Researcher: The target is the bacterial ascorbate-specific PTS system EIIA component.

Target sequence: MKENRLNIKELLPIERIALNVQANDWEDAVRSVGRLMVDTGVVEEEYIEGMIATTKELGPYIVIAPGVAIPHSRPEDGVITTCLAFARLNPPINFGNEANDPVRVLFALGAMDHSEHVEALKEIAEILTDQDQFDKLLKAETVREITEILYRD

Starting minibinder: QRRRSLNRESLIRGFIDFFRNYYKLDPKNGGGPISPEEFQAEQEEFLDDIMAKFEENEERRRRRRQ

Co-folded model of the target and the binder:
Amino acid sequence: MKENRLNIKELLPIERIALNVQANDWEDAVRSVGRLMVDTGVVEEEYIEGMIATTKELGPYIVIAPGVAIPHSRPEDGVITTCLAFARLNPPINFGNEANDPVRVLFALGAMDHSEHVEALKEIAEILTDQDQFDKLLKAETVREITEILYRD
Amino acid sequence: QRRRSLNRESLIRGFIDFFRNYYKLDPKNGGGPISPEEFQAEQEEFLDDIMAKFEENEERRRRRRQ
């Protein structure tokens, strides 16, 4: 097994973690989490529009589990460096996925290439393998509590 | 409250759908940067890894609830 080059702390620093995000609808929610990526210089402004366009074209497949969506787009839509951003929505928002709505948590993902996309996705997926830890993410009151869960230390 | 819990079947279905739709986004070959055979192998490896972790965590949860 190789040491993971895509460390979750580097992918998802505290500046890209937001709690109590209020959004009017799913587009607004995606723009909110995408703003965290743009404001920290890891994606270009157009990446936000890419994430929205992808979801409109392919449907709400980005809602991959009850309460969880992973907005993303292609590297050429403006990824500067592989990154994640986290937003917890309050109130939850319907994205149109009947099985998994309403969405409570967004993990926005930008990757430079296919390999880094899969590695970043694995970091998210591992969190979702532990129901108790996921429940803690839904209840956390501070960014520190979120990092204690996500950074797995 | 209408929140559903995470479960094995839901996660498998969700990640299969996610992986397949992401594969369609790559414009290089109309479906992805790699061959269909390589894509399928990568998807299987991803799911095997994640489901093994899921089952490990479920066993741990079950023991705590006894």
């Amino acid at each position: 097994m190789k040491e993971n080059r895509l460390n979750i702390k580097e992918l998802l620093p505290i500046e890209r973690i937001a709690l109590n995000v209020q959004a009017n609808d799913w587009e607004d929610a995606v723009r909110s989490v995408g703003r965290l990526m743009v404001d920290t210089g890891v994606v270009e402004e157009e990446y936000i529009e890419g994430m929205i366009a992808t979801t409109k074209e392919l449907g709400p497949y980005i809602v991959i589990a009850p309460g969880v969506a992973i907005p993303h787009s292609r590297p050429e839509d403006g990824v500067i460096t592989t990154c994640l951003a986290f937003a917890r929505l309050n109130p939850p928002i319907n994205f149109g996925n009947e099985a998994n709505d309403p969405v409570r948590v967004l993990f926005a993902l930008g990757a430079m290439d296919h390999s880094e996309h899969v590695e970043a996705l694995k970091e998210i997926a591992e969190i979702l393998t532990d129901q108790d830890q996921f429940d803690k993410l839904l209840k956390a009151e501070t960014v520190r509590e979120i990092t204690e869960i996500l950074y797995r230390d | 409250q209408r929140r559903r819990s995470l479960n094995r079947e839901s996660l498998i279905r969700g990640f299969i759908d996610f992986f397949r739709n992401y594969y369609k986004l790559d414009p290089k070959n109309g479906g992805g940067p790699i061959s269909p055979e390589e894509f399928q192998a990568e998807q299987e490896e991803f799911l095997d890894d994640i489901m093994a972790k899921f089952e490990e965590n479920e066993e741990r949860r079950r023991r705590r609830r006894q």

Modeller: All structures and outcomes here are computed, and none is backed by experiment.

Researcher: What does L6->A/Y22->F/F46->Y do to the binder? L6 sits against target L128, Q131 and F134, Y22 against H114 and H117, and F46 against L121, K122 and A125.

Modeller: It ranks far worse than the start. No reliable pose emerges, so the cause is unclear, though alanine may leave a hydrophobic patch uncovered.

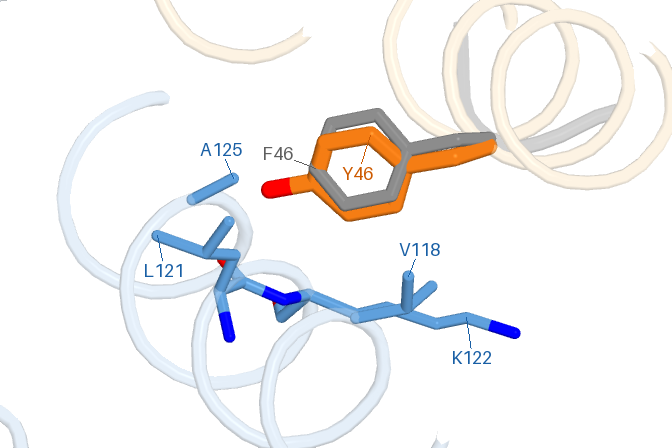
Binder F46->Y near target L121, K122 and A125, with the old side chain gray, the new one orange and target residues blue. Each close-up shows one of several predicted models, with close polar atoms joined by dashes; the text goes by what most predictions agree on, which may be fewer bonds.

Researcher: And Q1->N/G14->V? Terminal Q1 grazes target R104, and G14, in helix 1, grazes I64.

Modeller: Predicted affinity is much lower, with no dependable placement. Valine may crowd target I64, but its effect is not isolated.

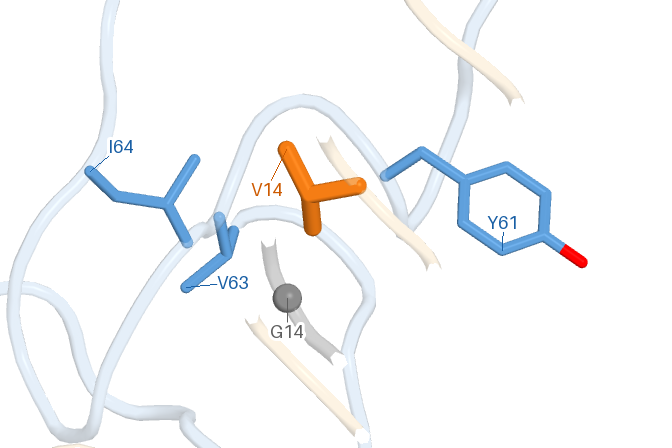
Binder G14->V beside target Y61, V63 and I64.

Researcher: What about S5->K/I50->L? S5 brushes target P66 and Q131, while I50, in helix 2, rests on A125.

Modeller: It ranks about level with the start, which remains the current lead. K5 meets target Q131, and L50 still covers A125, suggesting either aliphatic side chain serves.

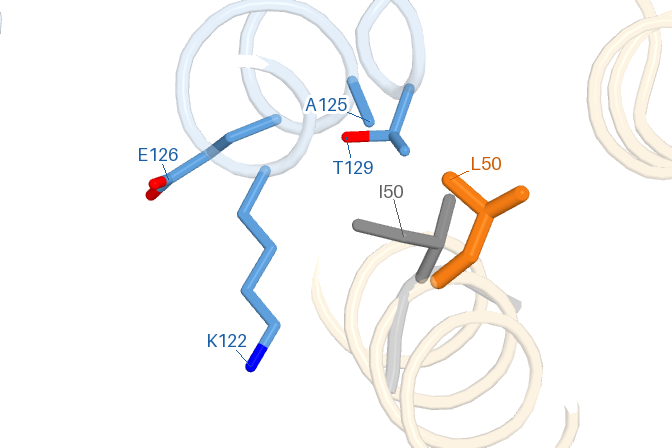
Binder I50->L near target A125 and T129.

Researcher: And I50->Q/N57->Y? I50 covers target A125, and N57, further along helix 2, hydrogen-bonds to T129's side chain and backbone.

Modeller: This is a far poorer predicted binder, without a trustworthy pose. Glutamine may suit the nonpolar contact badly, and tyrosine probably cannot reproduce asparagine's hydrogen bonds.

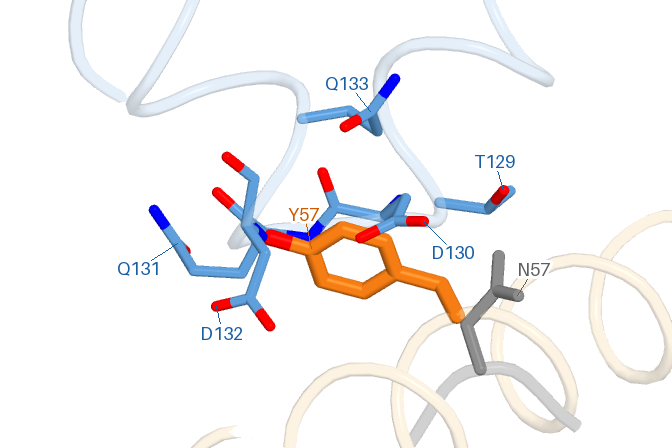
Binder N57->Y, laid onto the earlier pose, near target T129 and D130.

Researcher: How does P27->A/F46->Y/R61->I fare? Loop residue P27 skims target R74 and E76, F46 covers L121, K122 and A125, and R61 forms a salt bridge with D132.

Modeller: It ranks far worse, and its placement is uncertain. A looser loop, an added hydroxyl or a lost charge pair could each contribute.

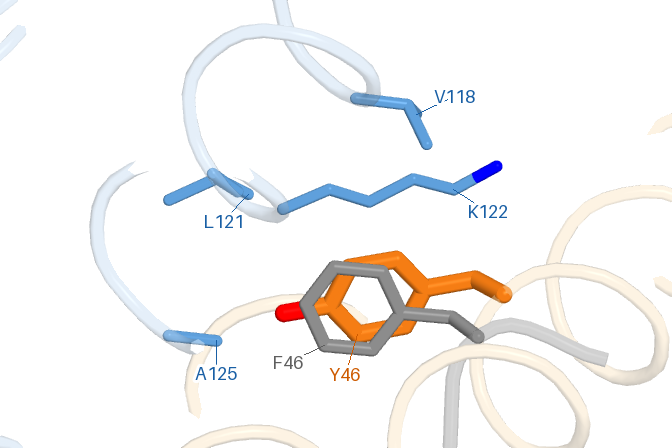
Binder F46->Y beside target V118, L121, K122 and A125.

Researcher: And R3->Y/S5->L/F19->V in helix 1? R3 touches target L138 and the like-charged R104, S5 brushes P66 and Q131, and F19 contacts V118 and L121.

Modeller: Predicted affinity is far lower. With no credible pose, the contacts cannot say which change is responsible.

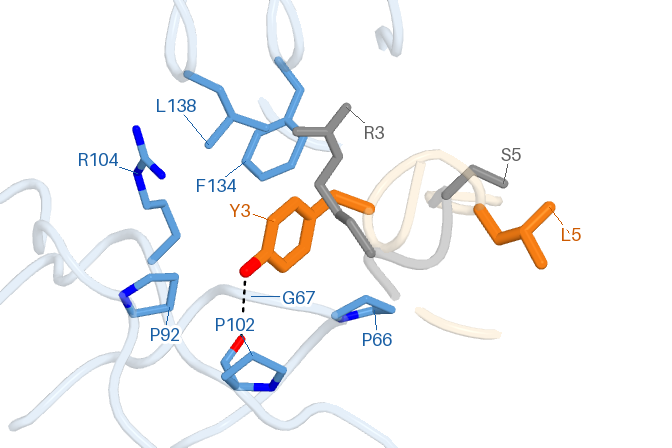
Binder R3->Y/S5->L near target P66, R104 and L138.

Researcher: What of L6->P/E42->D/I50->Q? L6's backbone hydrogen-bonds to target Q131, E42 hydrogen-bonds to H114, and I50 covers A125.

Modeller: The variant ranks far worse and finds no reliable pose. Proline may distort helix 1, and aspartate may fall short of target H114. Both variants containing I50->Q fare badly, making it suspect too.

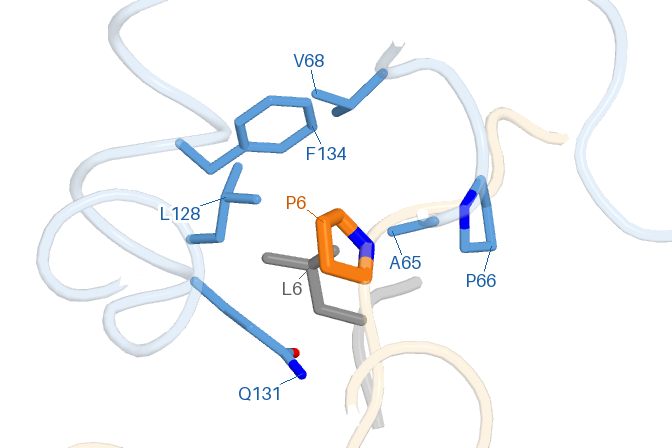
Binder L6->P near target L128, Q131 and F134.

Researcher: And R64->K/R65->I, at the end of helix 2? R64 pairs with target D132, while R65 has no lasting partner.

Modeller: Predicted affinity is essentially unchanged, so the start stays. K64 keeps the salt bridge and I65 makes no stable contact, which probably explains the tolerance.

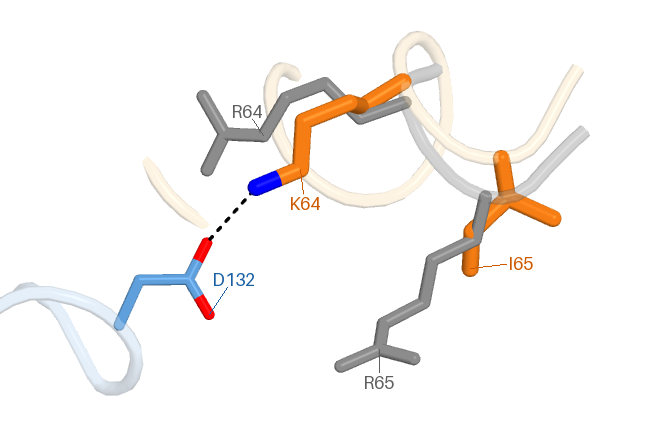
Binder R64->K/R65->I with target D132.

Researcher: How about R4->K/L6->V/P27->D? R4 touches target P66 and hydrogen-bonds to A99's backbone, L6 contacts L128, Q131 and F134, and P27 skims R74 and E76.

Modeller: It ranks about the same and is not kept. K4 loses the hydrogen bond, D27 has no steady partner, and V6 lies against target A65, L128 and F134. A smaller hydrophobic residue apparently suffices there.

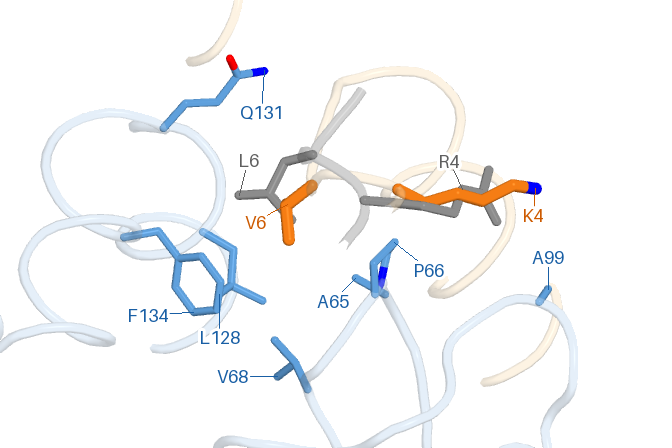
Binder R4->K/L6->V near target A65, P66, A99, L128 and F134.

Researcher: And Q1->N/F18->G/F46->Y? Q1 grazes target R104. F18, in helix 1, nestles among target Y61, I62, I64, I70, H72 and L121, while F46 covers L121, K122 and A125.

Modeller: It is a poorer predicted binder. The pose shifts, G18 only skims target H114 and H117, and Y46 hydrogen-bonds to E126 and K122's backbone. These bonds seemingly cannot offset removing the ring from its hydrophobic pocket.

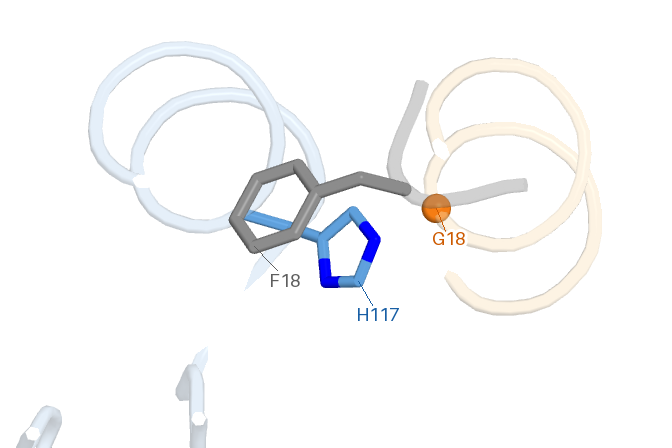
Binder F18->G near target H117, with the old binder laid onto the new pose.

Researcher: What about S5->K/N7->W/D49->F? In helix 1, S5 brushes target P66 and Q131, and N7 has no stable contact. D49, in helix 2, forms a salt bridge with target K122.

Modeller: Predicted affinity is higher, and this becomes the current lead. W7 spreads over target A65, P66, Q131 and F134 and hydrogen-bonds to L128's backbone. F49 leans on target K122, while K5 has no steady partner. Tryptophan plausibly helps by combining a broad nonpolar face with an NH donor, though no variant isolates it.

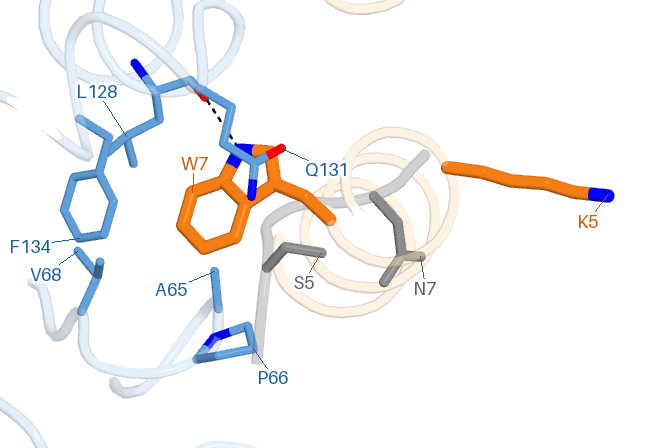
Binder S5->K/N7->W near target A65, P66, L128, Q131 and F134.

Researcher: From that lead, what does F46->Y/F49->Q do? Both rings touch target K122, and F46 also covers L121 and A125.

Modeller: It ranks far worse. Q49 hydrogen-bonds to target K122, but Y46 hardly reaches L121. Every variant containing Y46 has lost ground, suggesting its hydroxyl suits this surface poorly, although other changes always accompany it.

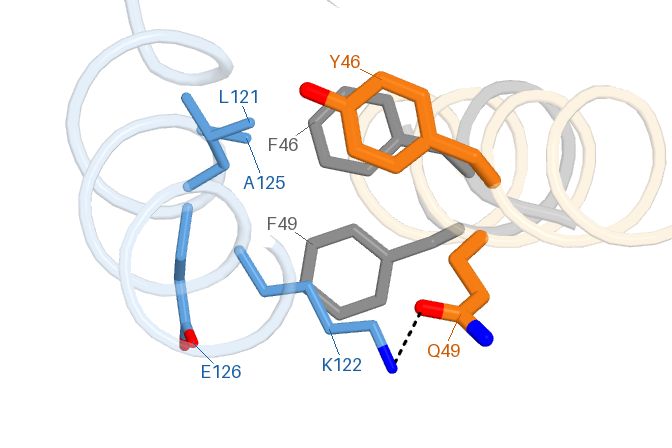
Binder F46->Y/F49->Q beside target L121, K122 and A125.

Researcher: And F19->M/N29->S? F19 now rests on target L121, and loop residue N29 grazes R74 and E76.

Modeller: This is a better predicted binder and takes over as the current lead. M19 only brushes target L121, and S29 lightly touches P75, E76, D113 and H114. Binder E42 gains contact with target V118, but the contacts do not clearly explain the improvement.

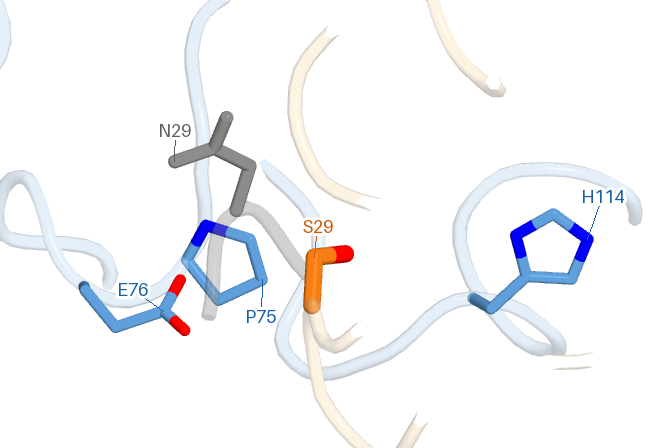
Binder N29->S near target P75, E76 and H114, with the old binder laid onto the new pose.

Researcher: How does F15->Y/K53->D compare? F15, in helix 1, sits among target I64, L121, A125 and L128. K53, in helix 2, touches target T129 and forms a salt bridge with E126.

Modeller: Predicted affinity is much lower. Y15 hydrogen-bonds to target A125's backbone but loses L121 and L128. D53 bonds with target K2 and T129, yet lies near the like-charged E126. Lost hydrophobic contact and repulsion may outweigh the new bonds.

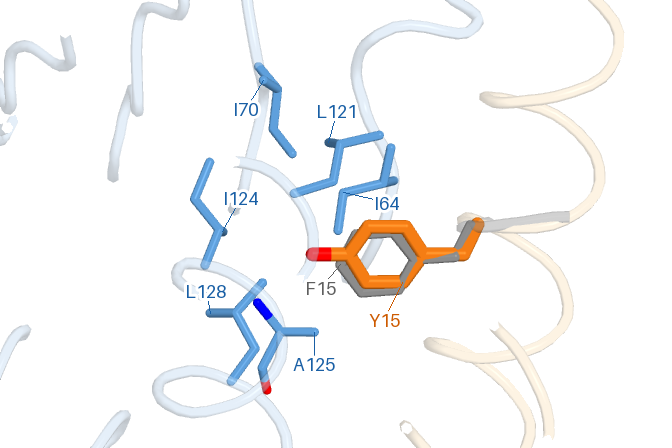
Binder F15->Y among target I64, L121, A125 and L128.

Researcher: And F18->L/I34->L/F46->M? F18 fills the pocket around target I64 and I70, loop residue I34 touches H114, and F46 covers L121, K122 and A125.

Modeller: The ranking hardly moves, so the current lead stands. L18 keeps most of the pocket, L34 still meets target H114, and M46 holds L121 and K122. Hydrophobic character seems to matter more here than aromaticity.

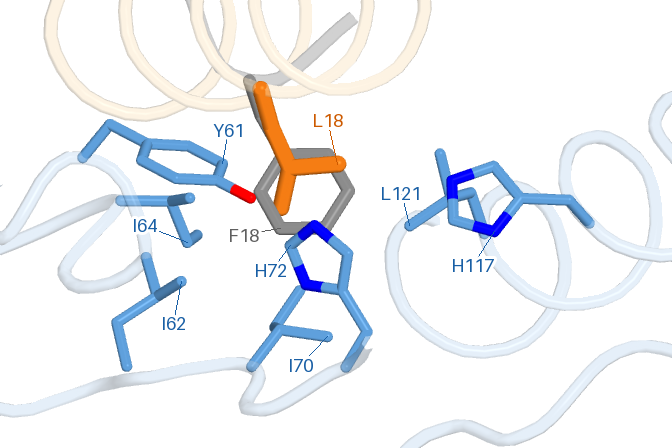
Binder F18->L among target Y61, I64, I70, H72 and L121.

Researcher: What about S10->T/K28->A/E45->Q? S10, in helix 1, grazes target I64 and P66, loop residue K28 brushes E76, and E45, in helix 2, pairs with K122.

Modeller: Predicted affinity is about the same, and the changes are not kept. T10 meets target A65, while A28 and Q45 lack steady partners. The salt bridge appears dispensable, unless new contacts compensate.

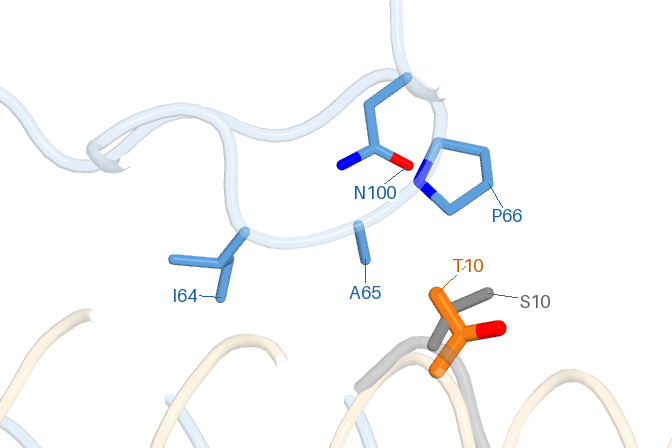
Binder S10->T near target I64, A65 and P66.

Researcher: Which design is best overall?

Modeller: The one carrying S5->K/N7->W/F19->M/N29->S/D49->F. It ranks far better than the start, and its interface is predicted with confidence.

Its sequence: QRRRKLWRESLIRGFIDFMRNYYKLDPKSGGGPISPEEFQAEQEEFLDFIMAKFEENEERRRRRRQ

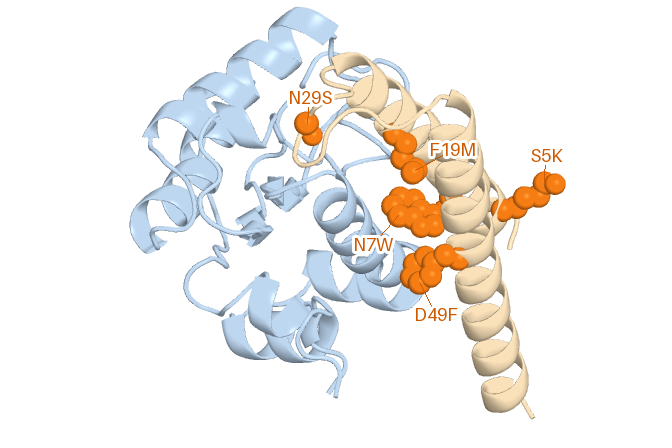
The whole complex, with the target pale blue, the binder pale orange and side chains that differ from the start as orange spheres.

Researcher: What does this target want from a binder?

Modeller: The predictions favor a hydrophobic face spanning both helices. On helix 1, that means tryptophan at 7 against target P66, L128 and F134, phenylalanine at 15 against I64 and L121, and phenylalanine or leucine at 18 in the pocket around I70. On helix 2, they favor phenylalanine or methionine at 46, phenylalanine at 49 and isoleucine or leucine at 50, covering target L121, K122 and A125. Binder M19 and S29 are favored as a pair.

Around that face, the best design keeps polar links from binder E42 to target H114, K53 to E126, N57 to T129 and R61 to D132.

The predictions argue against tyrosine at binder positions 15 or 46, glutamine at 50, glycine at 18 and an acid at 53, and more tentatively against proline at 6 or bulk at 14. These warnings all come from combined changes, but new hydrogen bonds repeatedly fail to rescue variants that give up hydrophobic contact.